# Mutating a nanobody against methylglyoxal synthase

The starting design is a nanobody (VHH) with no well-defined predicted position on its target, methylglyoxal synthase from Yersinia pestis bv. Antiqua.

Target sequence: MELTTRTIAARKHIALVSHDHCKKSLLAWVMENRDLLAQHELYATGTTGNLVQKATGIDVHCLLSGPMGGDQEVGALISEKKIDILIFFWDPLNAVPHDPDVKALLRLATVWNIPVATNRSTADFLIGSTLFSSEVTIAIPDYDRYMQQRLDLK

Starting nanobody: QLQLVESGGGLVQAGGSMRLSCAASGSISNDVMGWHRQAPGKQRELVAAIKGGETDYDDSVKGRFTISRDNTKNTVYLQMNSLKVEDTAVYYCARYVPVGIGLPRYWGQGTQVTVSS

All structures and binding effects here come from computer modelling, not measurement. Residues are numbered sequentially along each chain, not by an antibody scheme. Each variant is built from and compared with the reference, the best design so far.

## D56Y/Y96H

The first variant replaces Asp56 in CDR2 with tyrosine and Tyr96 in CDR3 with histidine. Neither original residue has contacts that can be assigned. The pair is predicted to bind worse. Its placement remains uncertain, and the two effects cannot be separated.

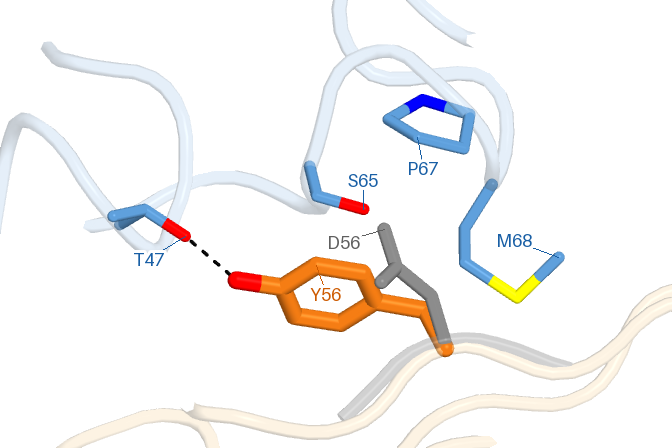
D56Y near target Thr47, Ser65, Pro67 and Met68, with the old binder overlaid on the new pose, the old side chain gray, the new one orange and target residues blue. Here and below, any dashes link polar atoms that lie close in one sampled model; only those that persist from model to model count as bonds in the text.

## D56E

Glutamate keeps the charge of Asp56 and extends it by one methylene. Predicted binding is probably worse, and there is no dependable pose to explain why.

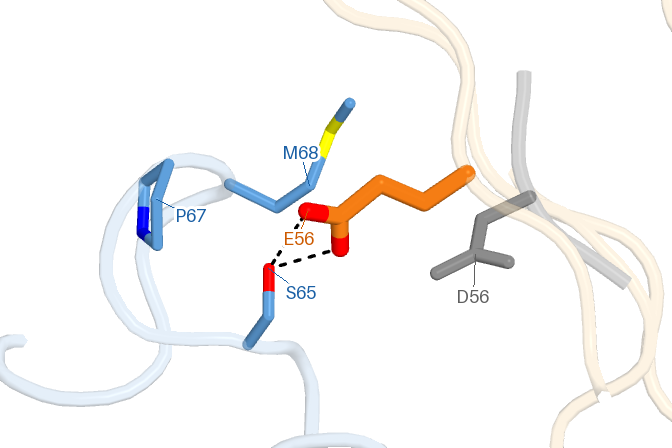
D56E beside target Ser65, Pro67 and Met68.

## V32L

In CDR1, Val32 becomes the longer leucine. This variant is predicted to bind worse. It also lacks a settled position, so the cause is unclear.

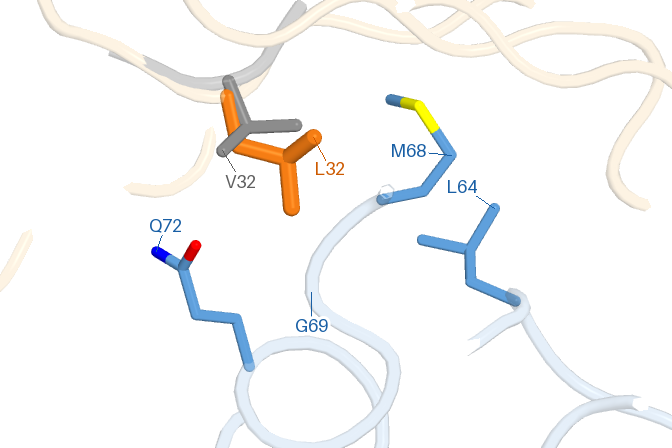
V32L overlaid near target Leu64, Met68, Gly69 and Gln72.

## G100H

Histidine adds a ring at Gly100 in CDR3. The prediction is for worse binding. Glycine may allow a loop shape that histidine disfavors, but no reliable structure is available to support this.

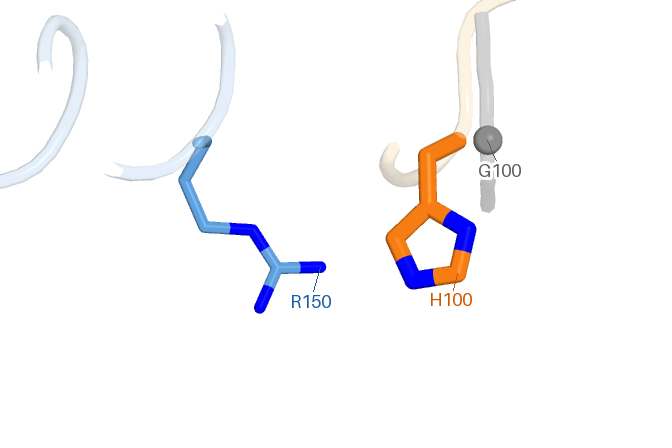
G100H with target Arg150.

## P104Y

Still on the starting design, Pro104 in CDR3 becomes tyrosine. The variant is predicted to bind far better and becomes the reference.

The nanobody now adopts a well-defined pose, with Tyr104 lying against Ala76 and Glu80 on a target helix. The aromatic ring plausibly covers the surface left open by the small alanine, while removing proline may free the loop's backbone to follow the helix.

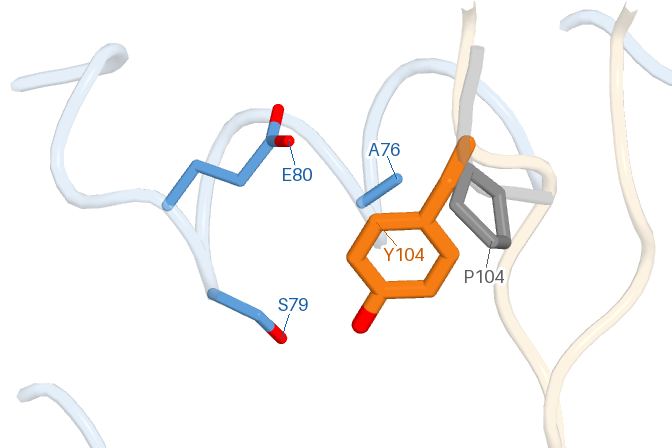
P104Y beside target Ala76, Ser79 and Glu80.

## I101V

Ile101 in CDR3 rests against target Ala104 and Leu108, and valine shortens it by one carbon. Predicted binding is essentially unchanged, so the reference stays. Val101 only grazes those residues and target Gln72, suggesting that close packing here contributes little.

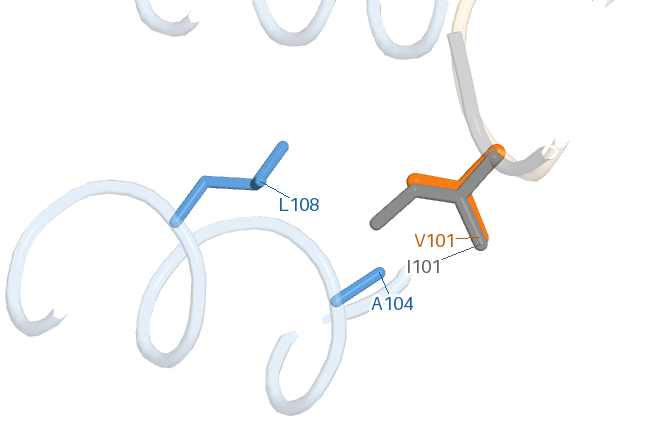
I101V near target Ala104 and Leu108.

## V32F

Val32, which contacts target Leu64 in the reference, is changed to phenylalanine. This variant is predicted to bind far worse, and its pose becomes uncertain. Since leucine also fared poorly here, the likely reason is that there is little room beyond what valine fills.

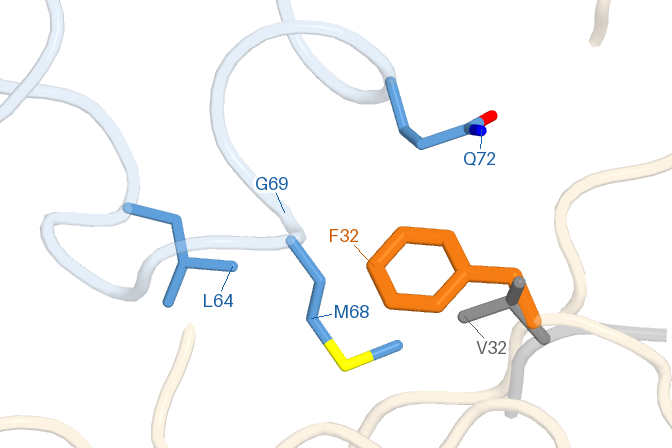
V32F overlaid near target Leu64, Met68, Gly69 and Gln72.

## D58N

Asp58 in CDR2 makes only glancing contact with target Asn50. Asparagine preserves its shape but removes its charge. Far worse binding is predicted, and the nanobody can no longer be placed reliably. So slight a contact does not explain the loss, though the charge might support the nanobody's own local structure.

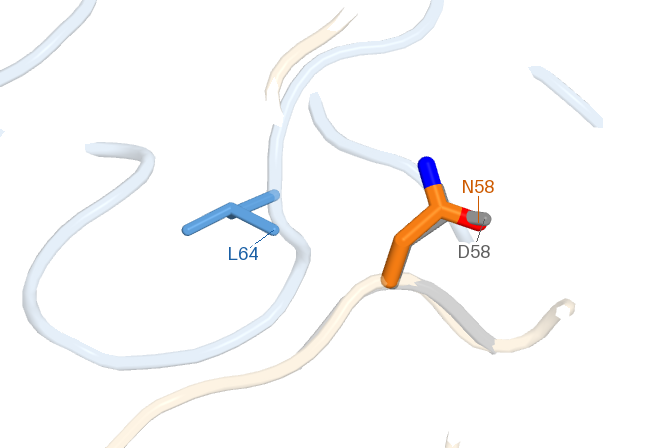
D58N overlaid near target Leu64.

## Y104W

Tyr104, lying against target Ala76 and Glu80, is enlarged to tryptophan. The result is predicted to bind worse. Trp104 keeps the contact with Ala76 but loses Glu80, so the bulkier ring system seems to match this helix face less well.

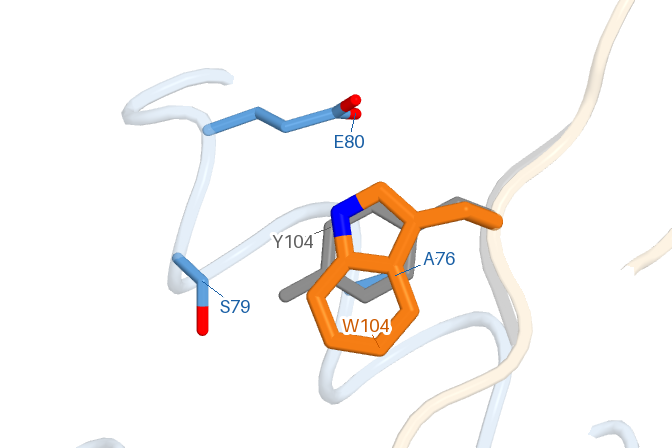
Y104W beside target Ala76, Ser79 and Glu80.

## I101G

Glycine removes the whole side chain with which Ile101 meets target Ala104 and Leu108. The variant is predicted to bind about as well as the reference and is not carried forward.

Gly101 just brushes target Gln72, while framework Gln43 gains a hydrogen bond to the backbone of target Val60. That bond might offset a small loss, but as with valine, the hydrophobic contact at position 101 looks dispensable.

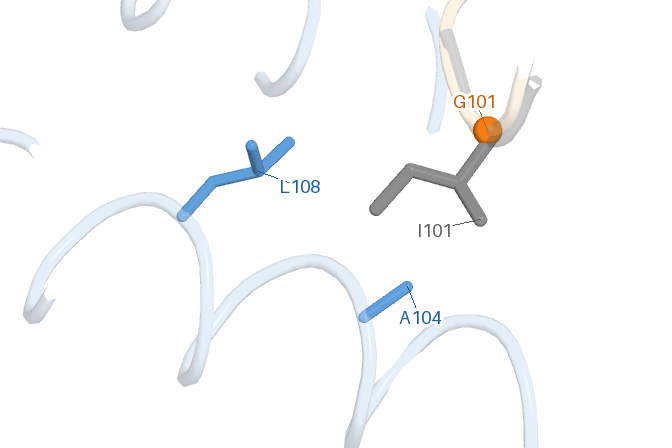
I101G near target Ala104 and Leu108.

## D56E/G102L

Asp56, which hydrogen-bonds to target Ser65 and leans on Met68, becomes glutamate. In CDR3, Gly102, which scarcely reaches target Gln72 and Ala76, becomes leucine. The double mutant is predicted to bind better and takes over as the reference.

Glu56 keeps the same partners, while Leu102 settles onto target Gly75 and Ala76. Nearby, the backbone of Ile101 gains a hydrogen bond to target Gln72 as the residue loses its packing against Leu108, and Tyr104 gains a hydrogen bond to target Ser79.

Leucine suits a shallow patch of small helix residues and may help seat the loop. Glutamate alone was probably unfavorable in the starting design, but neither mutation is isolated in this background, so the gain belongs to the pair.

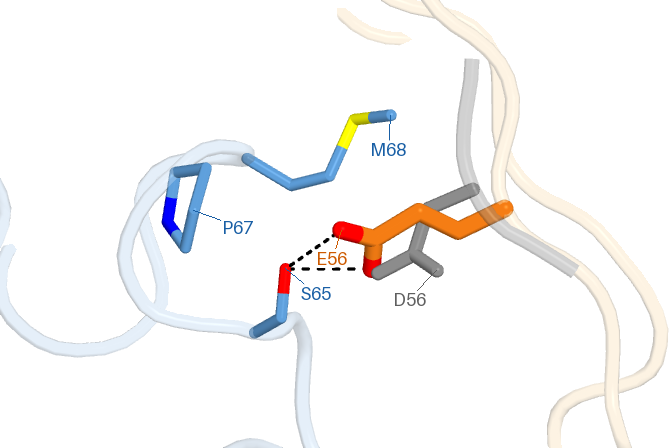
D56E beside target Ser65, Pro67 and Met68.

## L103I/Y104I

Two CDR3 neighbors become isoleucine. Leu103 sits against target Gly69 and Gln72 and shares a backbone-to-backbone hydrogen bond with the latter. Tyr104 covers target Ala76 and Glu80 and bonds to Ser79.

Predicted binding is far worse, with no clear pose remaining. Adjacent residues that branch at the beta carbon, close to the backbone, may distort this stretch just as it loses its aromatic ring.

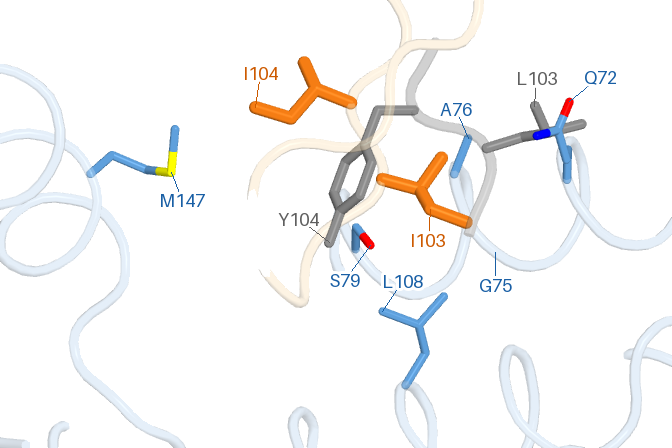
L103I/Y104I overlaid near target Gln72, Gly75, Ala76 and Ser79.

## Y104I

Here isoleucine replaces only Tyr104, the partner of target Ala76, Ser79 and Glu80. This variant is predicted to bind worse.

Ile104 retains only the Ala76 contact. Binder Ile101 also returns to target Leu108 and loses its backbone bond to Gln72. Together with the tryptophan result, this suggests that hydrophobic bulk is not enough, and that tyrosine's shape and hydroxyl suit the helix's mix of nonpolar and polar residues.

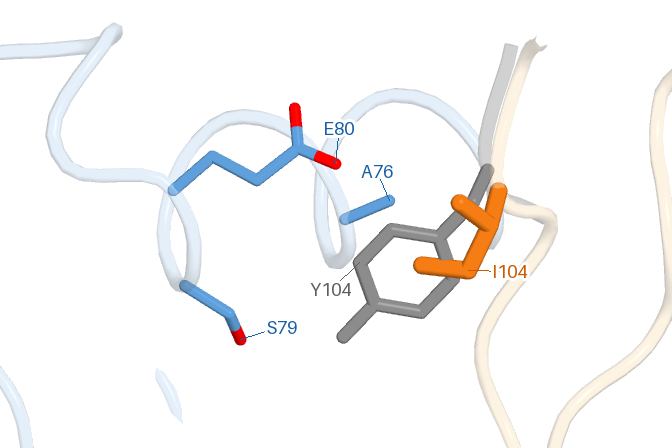
Y104I beside target Ala76, Ser79 and Glu80.

## L103I

Leu103, in contact with target Gly69 and Gln72, is exchanged for its isomer isoleucine. Worse binding is predicted for this mutation too.

Ile103 preserves the local contacts, including the backbone bond, but the interface shifts elsewhere. Framework Gln43 loses its hydrogen bond and packing with target His61, and framework Leu46 leaves target Leu64, although binder Ala49 gains contact with target Met68. Moving the branch point may tilt the nanobody. Each isoleucine mutation is thus unfavorable alone, consistent with the larger loss when they are combined.

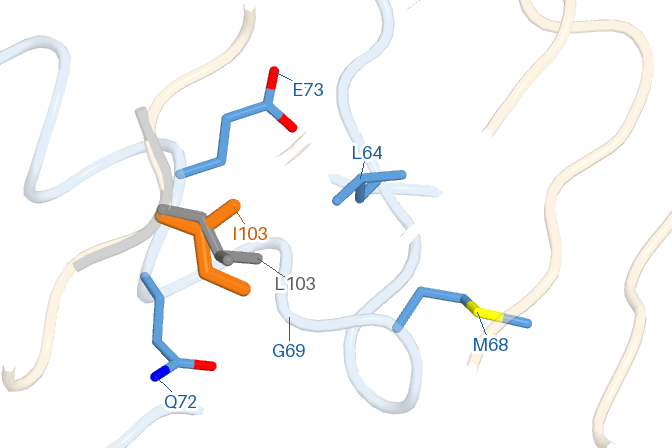
L103I among target Leu64, Met68, Gly69, Gln72 and Glu73.

## I101Q

Ile101, which now engages target Gln72 through a backbone hydrogen bond, becomes glutamine. The variant is predicted to bind slightly better and becomes the reference.

Gln101 makes the same bond, so the contacts do not explain the gain. A polar side chain may be a little more comfortable at a position where valine and glycine suggest that hydrophobic bulk is unnecessary.

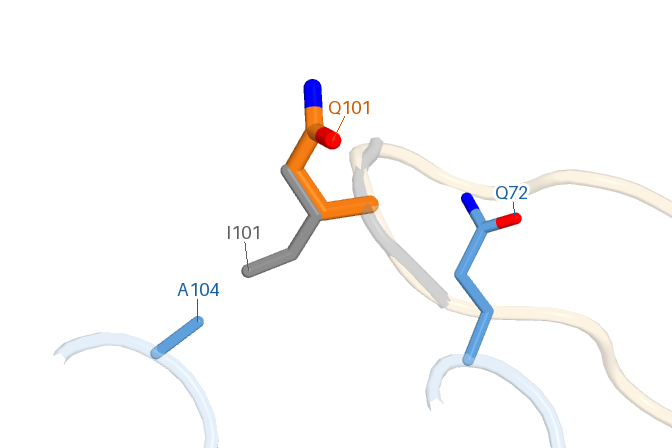
I101Q near target Gln72 and Ala104.

## The resulting design

The best design overall carries D56E/I101Q/G102L/P104Y. It has a well-defined modelled interface and is predicted to bind far better than the start.

Final nanobody: QLQLVESGGGLVQAGGSMRLSCAASGSISNDVMGWHRQAPGKQRELVAAIKGGETEYDDSVKGRFTISRDNTKNTVYLQMNSLKVEDTAVYYCARYVPVGQLLYRYWGQGTQVTVSS

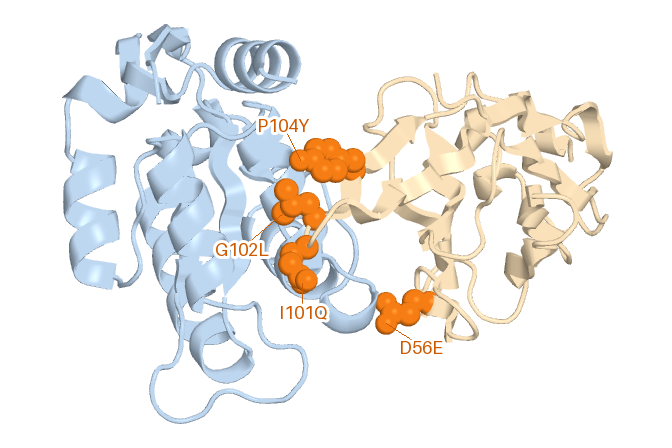
The final complex, with the target pale blue, the nanobody pale orange and side chains that differ from the start as orange spheres.

## What this target wants from a binder

The predictions favor a CDR3 that lies along the target helix from Gln72 to Glu80. Tyrosine at binder position 104 brings the largest gain, and in the final design it covers target Ala76 and Glu80 and bonds to Ser79. Binder Leu102 and Leu103 supply nonpolar cover for the target's small Gly69, Gly75 and Ala76. The backbones of binder residues 101 and 103 bond to target Gln72, and position 101 tolerates varied side chains, with a slight preference for glutamine. Binder Arg105 forms a salt bridge with target Glu73, though no variant tests it.

Beside this helix, binder Val32, Leu46 and Tyr96 gather around target Leu64, while binder Lys51 and Glu56 meet target Met68. Either acidic residue at position 56 can bond to target Ser65, and framework Gln43 reaches target Asp59 and His61.

The predictions argue against enlarging binder Val32, neutralizing Asp58, placing isoleucine at 103, or replacing Tyr104 with proline, tryptophan or isoleucine. G100H and the D56Y/Y96H pair are also disfavored, though they were assessed only in the uncertainly placed starting design.